Nanobody substitutions against a DUF427 protein

The nanobody studied here covers a patch of strands and loops on a bacterial DUF427 domain-containing protein, where nonpolar side chains mingle with charged ones. All structures are computed, and every verdict on binding rests on a prediction about the interface rather than a measurement.

Target sequence: MWKYTGRERPSFAEEPGPGQESVWDYPRPPEVVACDSLVEVQLGAAMLVSTRQSQRVLETASPPTYYLPPDAVDWSLLVKTADRSFCEWKGAATYWALAYDSKKVPVAWSYEGPSERFASIDGFLSCYPGRIACFVDGERVQPQPGEFYGGWVTSTIAGPVKGGPGTGHW

Starting nanobody: QVQLVETGGGLVQPGGSLRLSCTASGFTYKILVETWYRQAPGKQRELVAVIITGSGSTNYTDSVRGRFTISRDNTKNMVYLQMNSLKPEDTAVYYCNVDGVKSWGQGTQVTVSS

Folding the sequences together gives this model.
Amino acid sequence: MWKYTGRERPSFAEEPGPGQESVWDYPRPPEVVACDSLVEVQLGAAMLVSTRQSQRVLETASPPTYYLPPDAVDWSLLVKTADRSFCEWKGAATYWALAYDSKKVPVAWSYEGPSERFASIDGFLSCYPGRIACFVDGERVQPQPGEFYGGWVTSTIAGPVKGGPGTGHW
Amino acid sequence: QVQLVETGGGLVQPGGSLRLSCTASGFTYKILVETWYRQAPGKQRELVAVIITGSGSTNYTDSVRGRFTISRDNTKNMVYLQMNSLKPEDTAVYYCNVDGVKSWGQGTQVTVSS
Repeated sequence: MWKYTGRERPSFAEEPGPGQESVWDYPRPPEVVACDSLVEVQLGAAMLVSTRQSQRVLETASPPTYYLPPDAVDWSLLVKTADRSFCEWKGAATYWALAYDSKKVPVAWSYEGPSERFASIDGFLSCYPGRIACFVDGERVQPQPGEFYGGWVTSTIAGPVKGGPGTGHW
Repeated sequence: QVQLVETGGGLVQPGGSLRLSCTASGFTYKILVETWYRQAPGKQRELVAVIITGSGSTNYTDSVRGRFTISRDNTKNMVYLQMNSLKPEDTAVYYCNVDGVKSWGQGTQVTVSS
């Protein structure tokens, strides 16, 4: 049973300003919500993704994770890596590196065949904002704190967000 | 305001060397991928070299592999392209580019002539 579920903001939550949303209002269990913001992922001058048809996974305490439709991705810029993981809810994850990165460091992932709750992100690509440049409505996305988290921090969300020291139980 | 400034071009004989520099300024975010492109007269701009800042990985178009080296000085926020064994076919305007910049600098002219 989660301590925080989005029903009531904890006392330490920041008050969202005009045009902001609080991560403490996001639900648990997580929800997938369609998003029409312009999302761009760039590799220097090259455009890996440009779309207004993303899906956001929203979970209490976390910045949104953006999932991008595969038909908007330039797959020639990516190669699969040997990395694999499994999420009970989202299924098996495939990891992707930049095609010209000889070290094959993962910059993105996708889930194939996720459970019904996450069916709308089947095959969608999500990126680590700390490893590849991601933009929402022209704003450069900042990475969520922590090496394992792929959340997208923008000026439109109010925190504090999970991932820093002392936040593991959020 | 983001600015990209390329320097170090010039006229050189075949077999010579040049070192190009790129200064990227005005960023409020961490640069993750840096590139050099070139454009010869009457041709499209083509990718020459890539450096991935975090991993240090580099890659090159086939025609320059083994002759050109891209590198970065993190303390000066500068990117270099060392060009050795230059050929007339390398004659072009050279441009750098970085994450999130959709425009181009003025570039720097490299001319390799006998």

Numbering runs sequentially along each chain and follows no antibody scheme. Substitutions are always in the binder, and each mutant is compared with the parent sequence, the best design up to that point.

1. What does p.Leu32Met + p.Ser55Phe + p.Asn59Gln do? Predicted affinity falls sharply, and no reliable pose emerges. In the parent, Leu32 of CDR1 rests against target Arg131 and Ile132, while Ser55 and Asn59 of CDR2 hydrogen-bond with target Lys103 and Tyr100. Any of the three changes could be responsible.

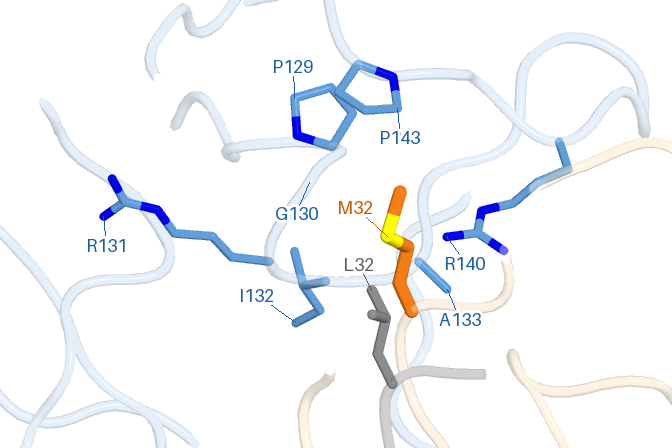
The site of p.Leu32Met near target Arg131 and Ile132, with the old side chain gray, the new one orange and target residues blue. These views use one predicted model apiece and draw its polar contacts as dashes; the text follows the consensus of the predictions, so the two can differ.

2. How does p.Tyr29Phe fare? Predicted affinity holds about steady. Either ring at this CDR1 position lies against target Arg140, so the hydroxyl seems dispensable. Elsewhere, hydrogen bonds to target Ala45 and Asp101 replace those to Tyr100 and Gln42.

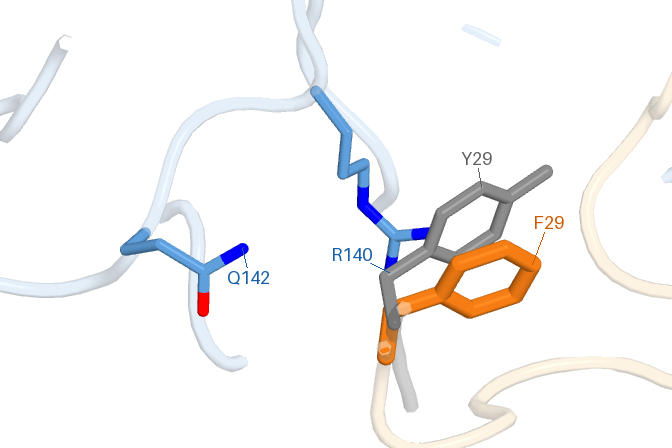
The site of p.Tyr29Phe, with target Arg140 and Gln142.

3. What follows from p.Leu32Arg? It is predicted to weaken binding greatly, leaving the pose uncertain. A long, positive side chain replaces the leucine that touched target Arg131 and Ile132. With target Arg140 also nearby, charge repulsion is a plausible cause.

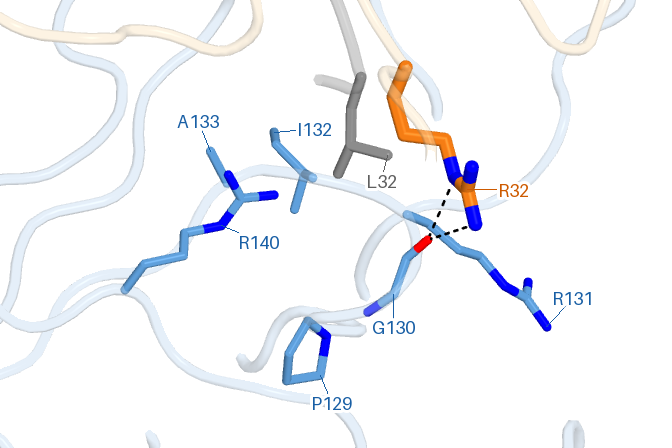
The site of p.Leu32Arg, with target Arg131, Ile132 and Arg140.

4. What is the effect of p.Val50Tyr + p.Ser55Phe? Predicted affinity drops steeply, and the binder cannot be placed with confidence. In the parent's CDR2, Val50 meets target Tyr100 and Ser55 makes a backbone hydrogen bond to target Lys103. Either new ring might crowd the interface.

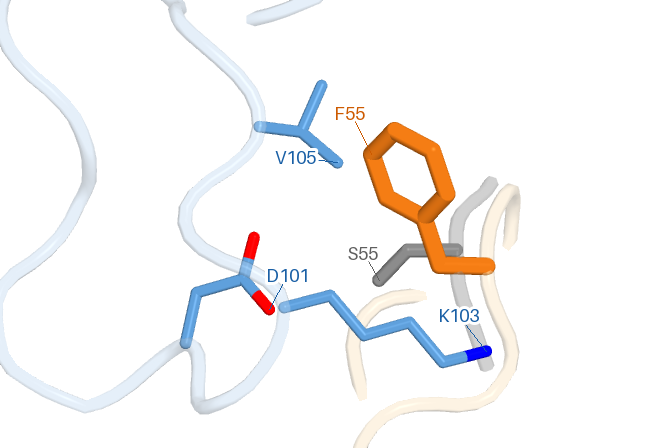
The p.Ser55Phe site overlaid on the parent's pose, with target Asp101, Lys103 and Val105.

5. How does p.Ser57Asn + p.Thr58Gly compare? This CDR2 pair is predicted to weaken binding. Asn57 keeps the hydrogen bond to target Asp101 but leans on target Lys103 instead, and binder Ser55 loses its backbone bond to that lysine. Thr58 only grazed target Tyr100, and glycine makes no lasting contact. Binder Leu32 gains target Arg140, but a disturbed or looser CDR2 may outweigh that.

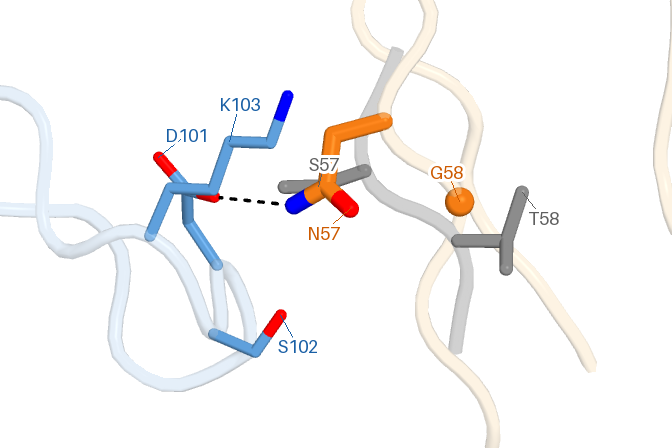
The sites of p.Ser57Asn + p.Thr58Gly, with target Asp101, Ser102 and Lys103.

6. What happens with p.Asp99Tyr? A large fall in predicted affinity follows, with no dependable pose. Asp99 of CDR3 sits against target Ala133, close to target Arg140. Tyrosine adds bulk and removes a negative charge, and either change could matter.

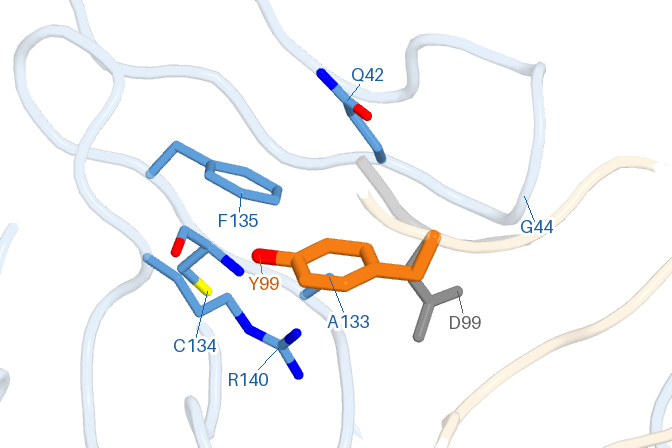
The p.Asp99Tyr site overlaid on the parent's pose, with target Ala133, Phe135 and Arg140.

7. What does p.Leu32Val bring? Predicted affinity is essentially unchanged. Valine still reaches target Arg131 and Ile132, and binder Ser55 picks up a hydrogen bond to target Asp101. A smaller nonpolar side chain apparently serves where arginine does not, but the parent keeps leucine.

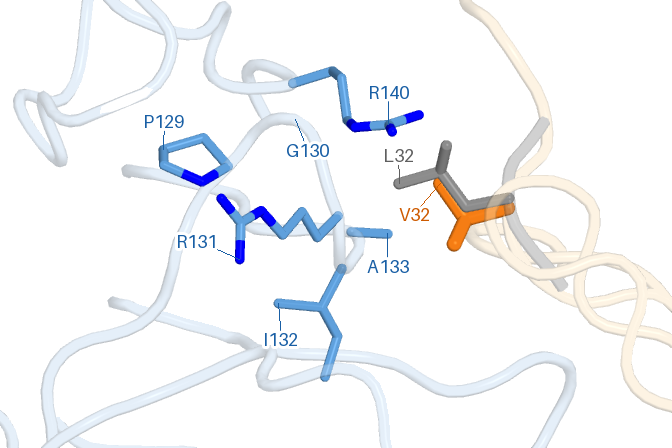
The site of p.Leu32Val, with target Arg131 and Ile132.

8. Where does p.Lys30Asn + p.Ile52Leu + p.Asp99Leu lead? The mutant is predicted to weaken binding severely and has no trustworthy pose. In the parent, Lys30 of CDR1 bonds through its backbone to target Arg140, and Ile52 of CDR2 nestles against target Leu98, Tyr100 and Asp101. Losing Asp99 is a suspect, given mutant 6, but is not isolated here.

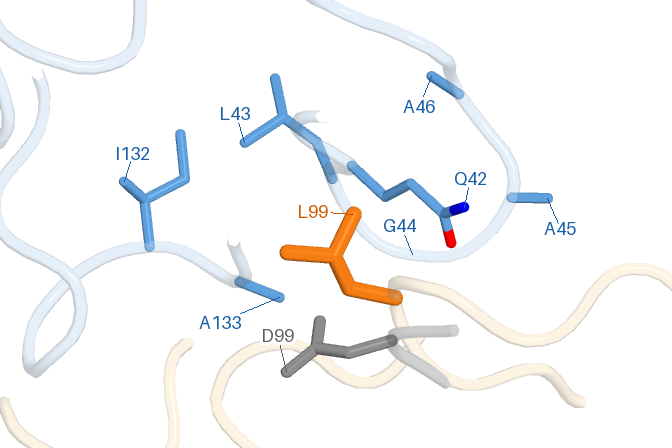
The p.Asp99Leu site overlaid on the parent's pose, with target Gln42, Gly44 and Ala133.

9. And p.Val33Ile + p.Asn97Thr + p.Asp99Leu? Predicted affinity plunges, and the pose is unresolved. Val33 of CDR1 only brushes target Leu43, Gly44, Leu98 and Tyr100, while Asn97 of CDR3 touches target Ala45. Sharing p.Asp99Leu with the previous mutant adds to that suspicion without clearing the other substitutions.

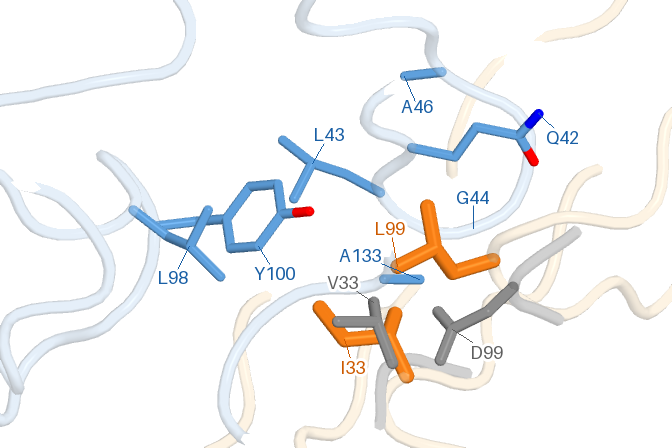
The p.Asp99Leu + p.Val33Ile sites overlaid on the parent's pose, with target Leu43, Gly44 and Ala133.

10. What is the effect of p.Gly54Ile? It is predicted to strengthen binding. Glycine at this CDR2 position has no stable contact, whereas isoleucine reaches target Val105 and Arg131, probably covering nonpolar surface that lay unused. Neighboring Ser55 also gains contact with target Val105 and a hydrogen bond to target Asp101. This mutant becomes the parent sequence.

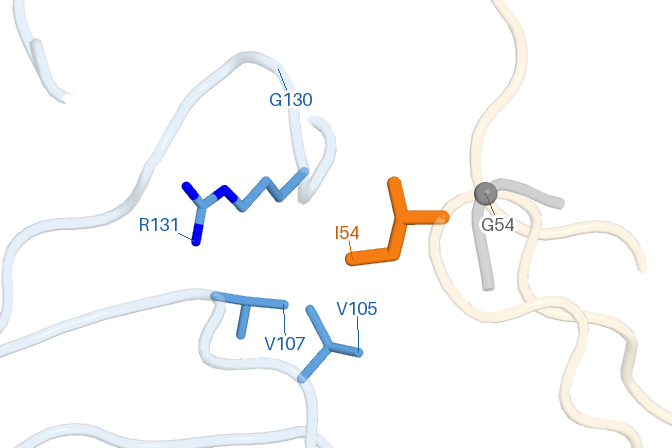
The site of p.Gly54Ile, with target Val105 and Arg131.

11. What comes of p.Lys30Asp? Predicted affinity hardly moves, and the parent stays. The hydrogen bond to target Arg140 persists. It uses the binder's backbone, which likely explains why reversing the side chain's charge matters so little.

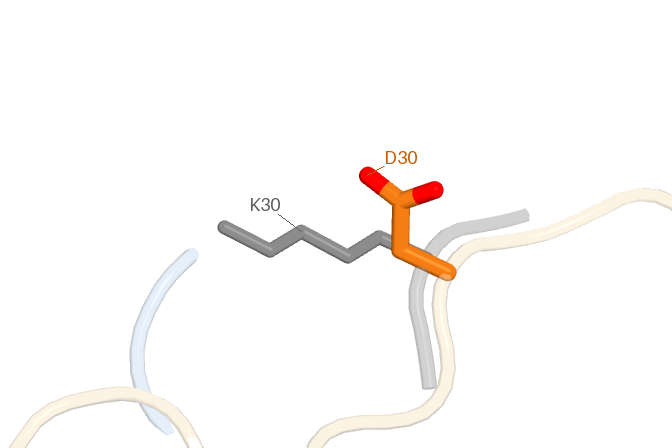
The site of p.Lys30Asp, with no target residue close enough to be drawn.

12. How does p.Tyr29Leu + p.Val50Ala + p.Ser55Asp fare? Predicted affinity falls a long way, with no convincing pose. In the parent, Tyr29 lies against target Phe135 and Arg140, Val50 touches target Tyr100, and Ser55 hydrogen-bonds with target Asp101 and Lys103. Asp55 might repel Asp101, though lost packing at the other two positions could also contribute.

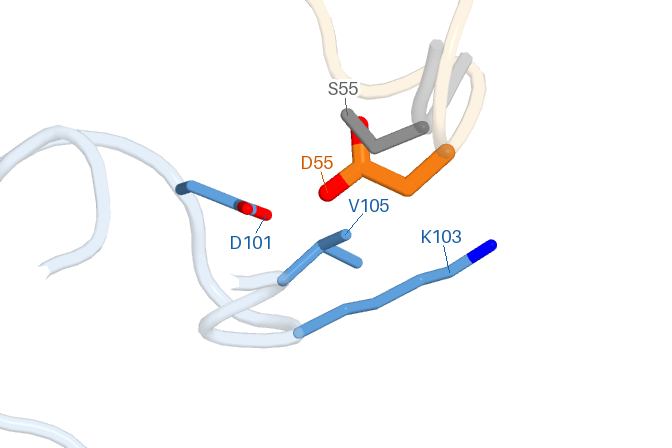
The site of p.Ser55Asp, with target Asp101, Lys103 and Val105.

13. What does p.Lys30Arg + p.Ile52Phe do? Predicted affinity stays level. Arg30 retains the backbone bond to target Arg140, Phe52 adds target Leu43 to isoleucine's contacts, and binder Asp99 forms a salt bridge with Arg140. However, binder Val50, Ser55 and Asn97 lose their packing against target Tyr100, Val105 and Ala45, respectively. Gains and losses may cancel, and neither substitution is kept.

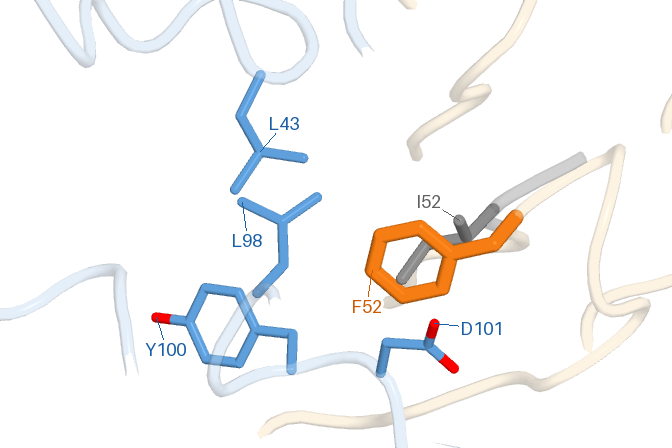
The site of p.Ile52Phe, with target Leu43, Leu98, Tyr100 and Asp101.

14. What about p.Val33Ile + p.Ser55Asn + p.Asp99Val? The combination is predicted to weaken binding drastically and yields no reliable pose. The parent's Val33 contacts target Leu43 and Gly44, its Asp99 hydrogen-bonds to the Gly44 backbone, and its Ser55 bonds with target Asp101 and Lys103. Valine's side chain cannot replace the aspartate's bond, but the three effects cannot be separated.

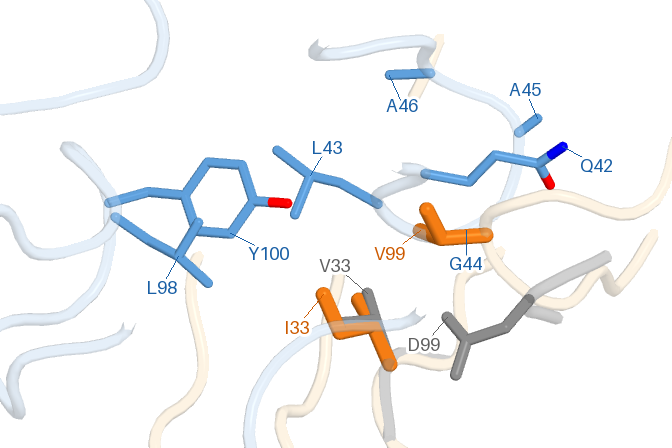
The p.Asp99Val + p.Val33Ile sites overlaid on the parent's pose, with target Leu43, Gly44 and Ala45.

15. How does p.Tyr29Thr + p.Val50Ile compare? Predicted affinity rises sharply. Thr29 trades packing against target Phe135 and Arg140 for a hydrogen bond to Arg140. Ile50 keeps target Tyr100 and extends to target Leu43, plausibly filling a nonpolar gap. Framework Tyr37 gains a bond to the target's Ala45 backbone, while binder Asp99 loses its bond to target Gly44 and settles against Arg140. Neither substitution can be credited alone, and both enter the parent sequence.

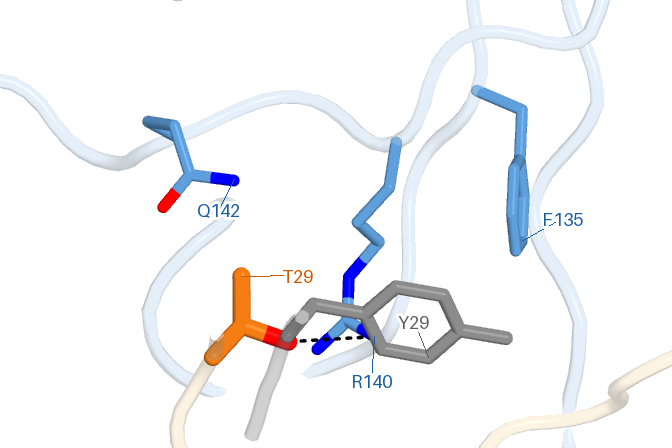
The site of p.Tyr29Thr, with target Phe135, Arg140 and Gln142.

16. What follows from p.Asp99Trp? Predicted affinity collapses, along with confidence in the pose. The parent's Asp99 touches target Ala133 and forms a salt bridge with target Arg140, which tryptophan cannot do. Tyrosine, leucine, valine and tryptophan all lack the charge, so its loss is a reasonable common explanation, although crowding may contribute.

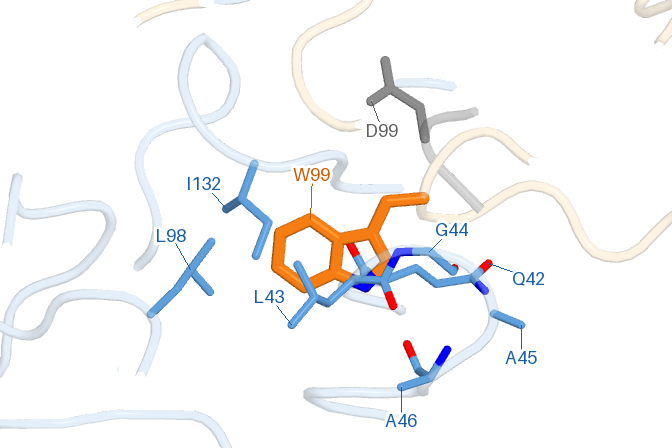
The p.Asp99Trp site overlaid on the parent's pose, with target Gln42, Leu43 and Gly44.

17. What happens with p.Thr29Tyr + p.Asn97Val + p.Lys102Arg? Together they are predicted to strengthen binding. The restored Tyr29 lies against target Arg140 in place of threonine's hydrogen bond. In CDR3, Val97 fits against target Gly44 and Ala45, which asparagine only skimmed, and Arg102 keeps the salt bridge with target Glu40 while reaching target Met47. Binder Val101 adds a backbone bond to target Gln42, though Ile50 loses target Leu43. Closer CDR3 packing may explain the gain, and all three substitutions are kept.

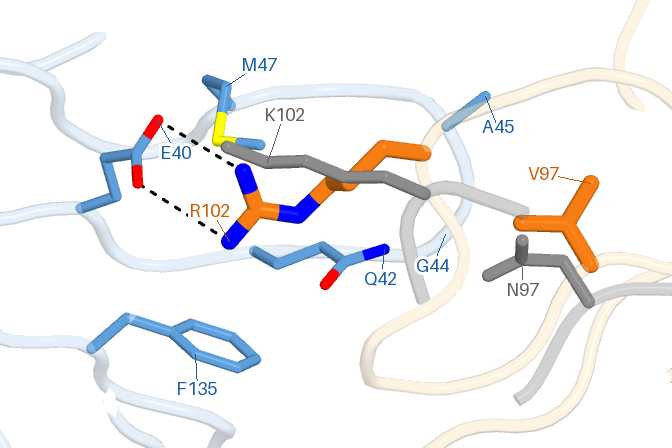
The sites of p.Lys102Arg + p.Asn97Val, with target Glu40, Gly44, Ala45 and Met47.

Mutant 17 is the best design overall, with a confidently modelled interface and predicted affinity far above the start. Its net changes are p.Val50Ile + p.Gly54Ile + p.Asn97Val + p.Lys102Arg.

Final nanobody: QVQLVETGGGLVQPGGSLRLSCTASGFTYKILVETWYRQAPGKQRELVAIIITISGSTNYTDSVRGRFTISRDNTKNMVYLQMNSLKPEDTAVYYCVVDGVRSWGQGTQVTVSS

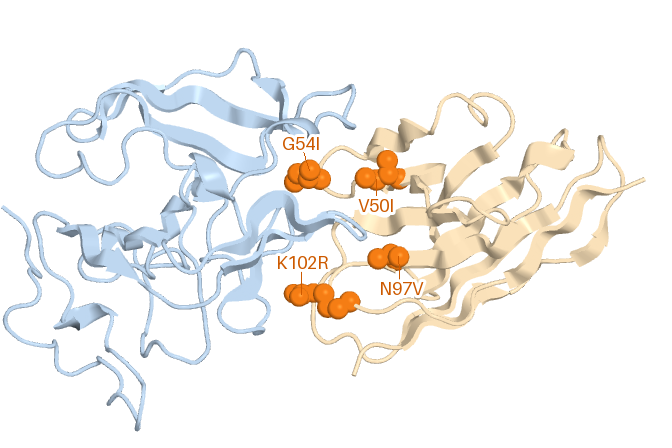
The final complex, with the target pale blue, the binder pale orange and side chains that differ from the start as orange spheres.

What does this target want from a binder? The predictions favor medium-sized nonpolar side chains: Ile54 against target Val105 and Arg131, Ile50 and Ile52 around target Tyr100, leucine or valine at 32 against target Ile132, and Val97 against target Gly44 and Ala45, beside framework Tyr37 and Trp104. Among the changes kept, only Ile54 shows its benefit in isolation.

They also favor retaining the polar anchors: Asp99 opposite target Arg140, a positive side chain at 102 opposite target Glu40, serines at 55 and 57 beside target Asp101, and Asn59 at the target's Tyr100 backbone. Binder positions 29 and 30 appear more forgiving. The clearest things to avoid are arginine at 32 and large aromatics at 99. Aliphatic residues at 99 and replacements for Ser55 also look risky, although they appear only alongside other substitutions.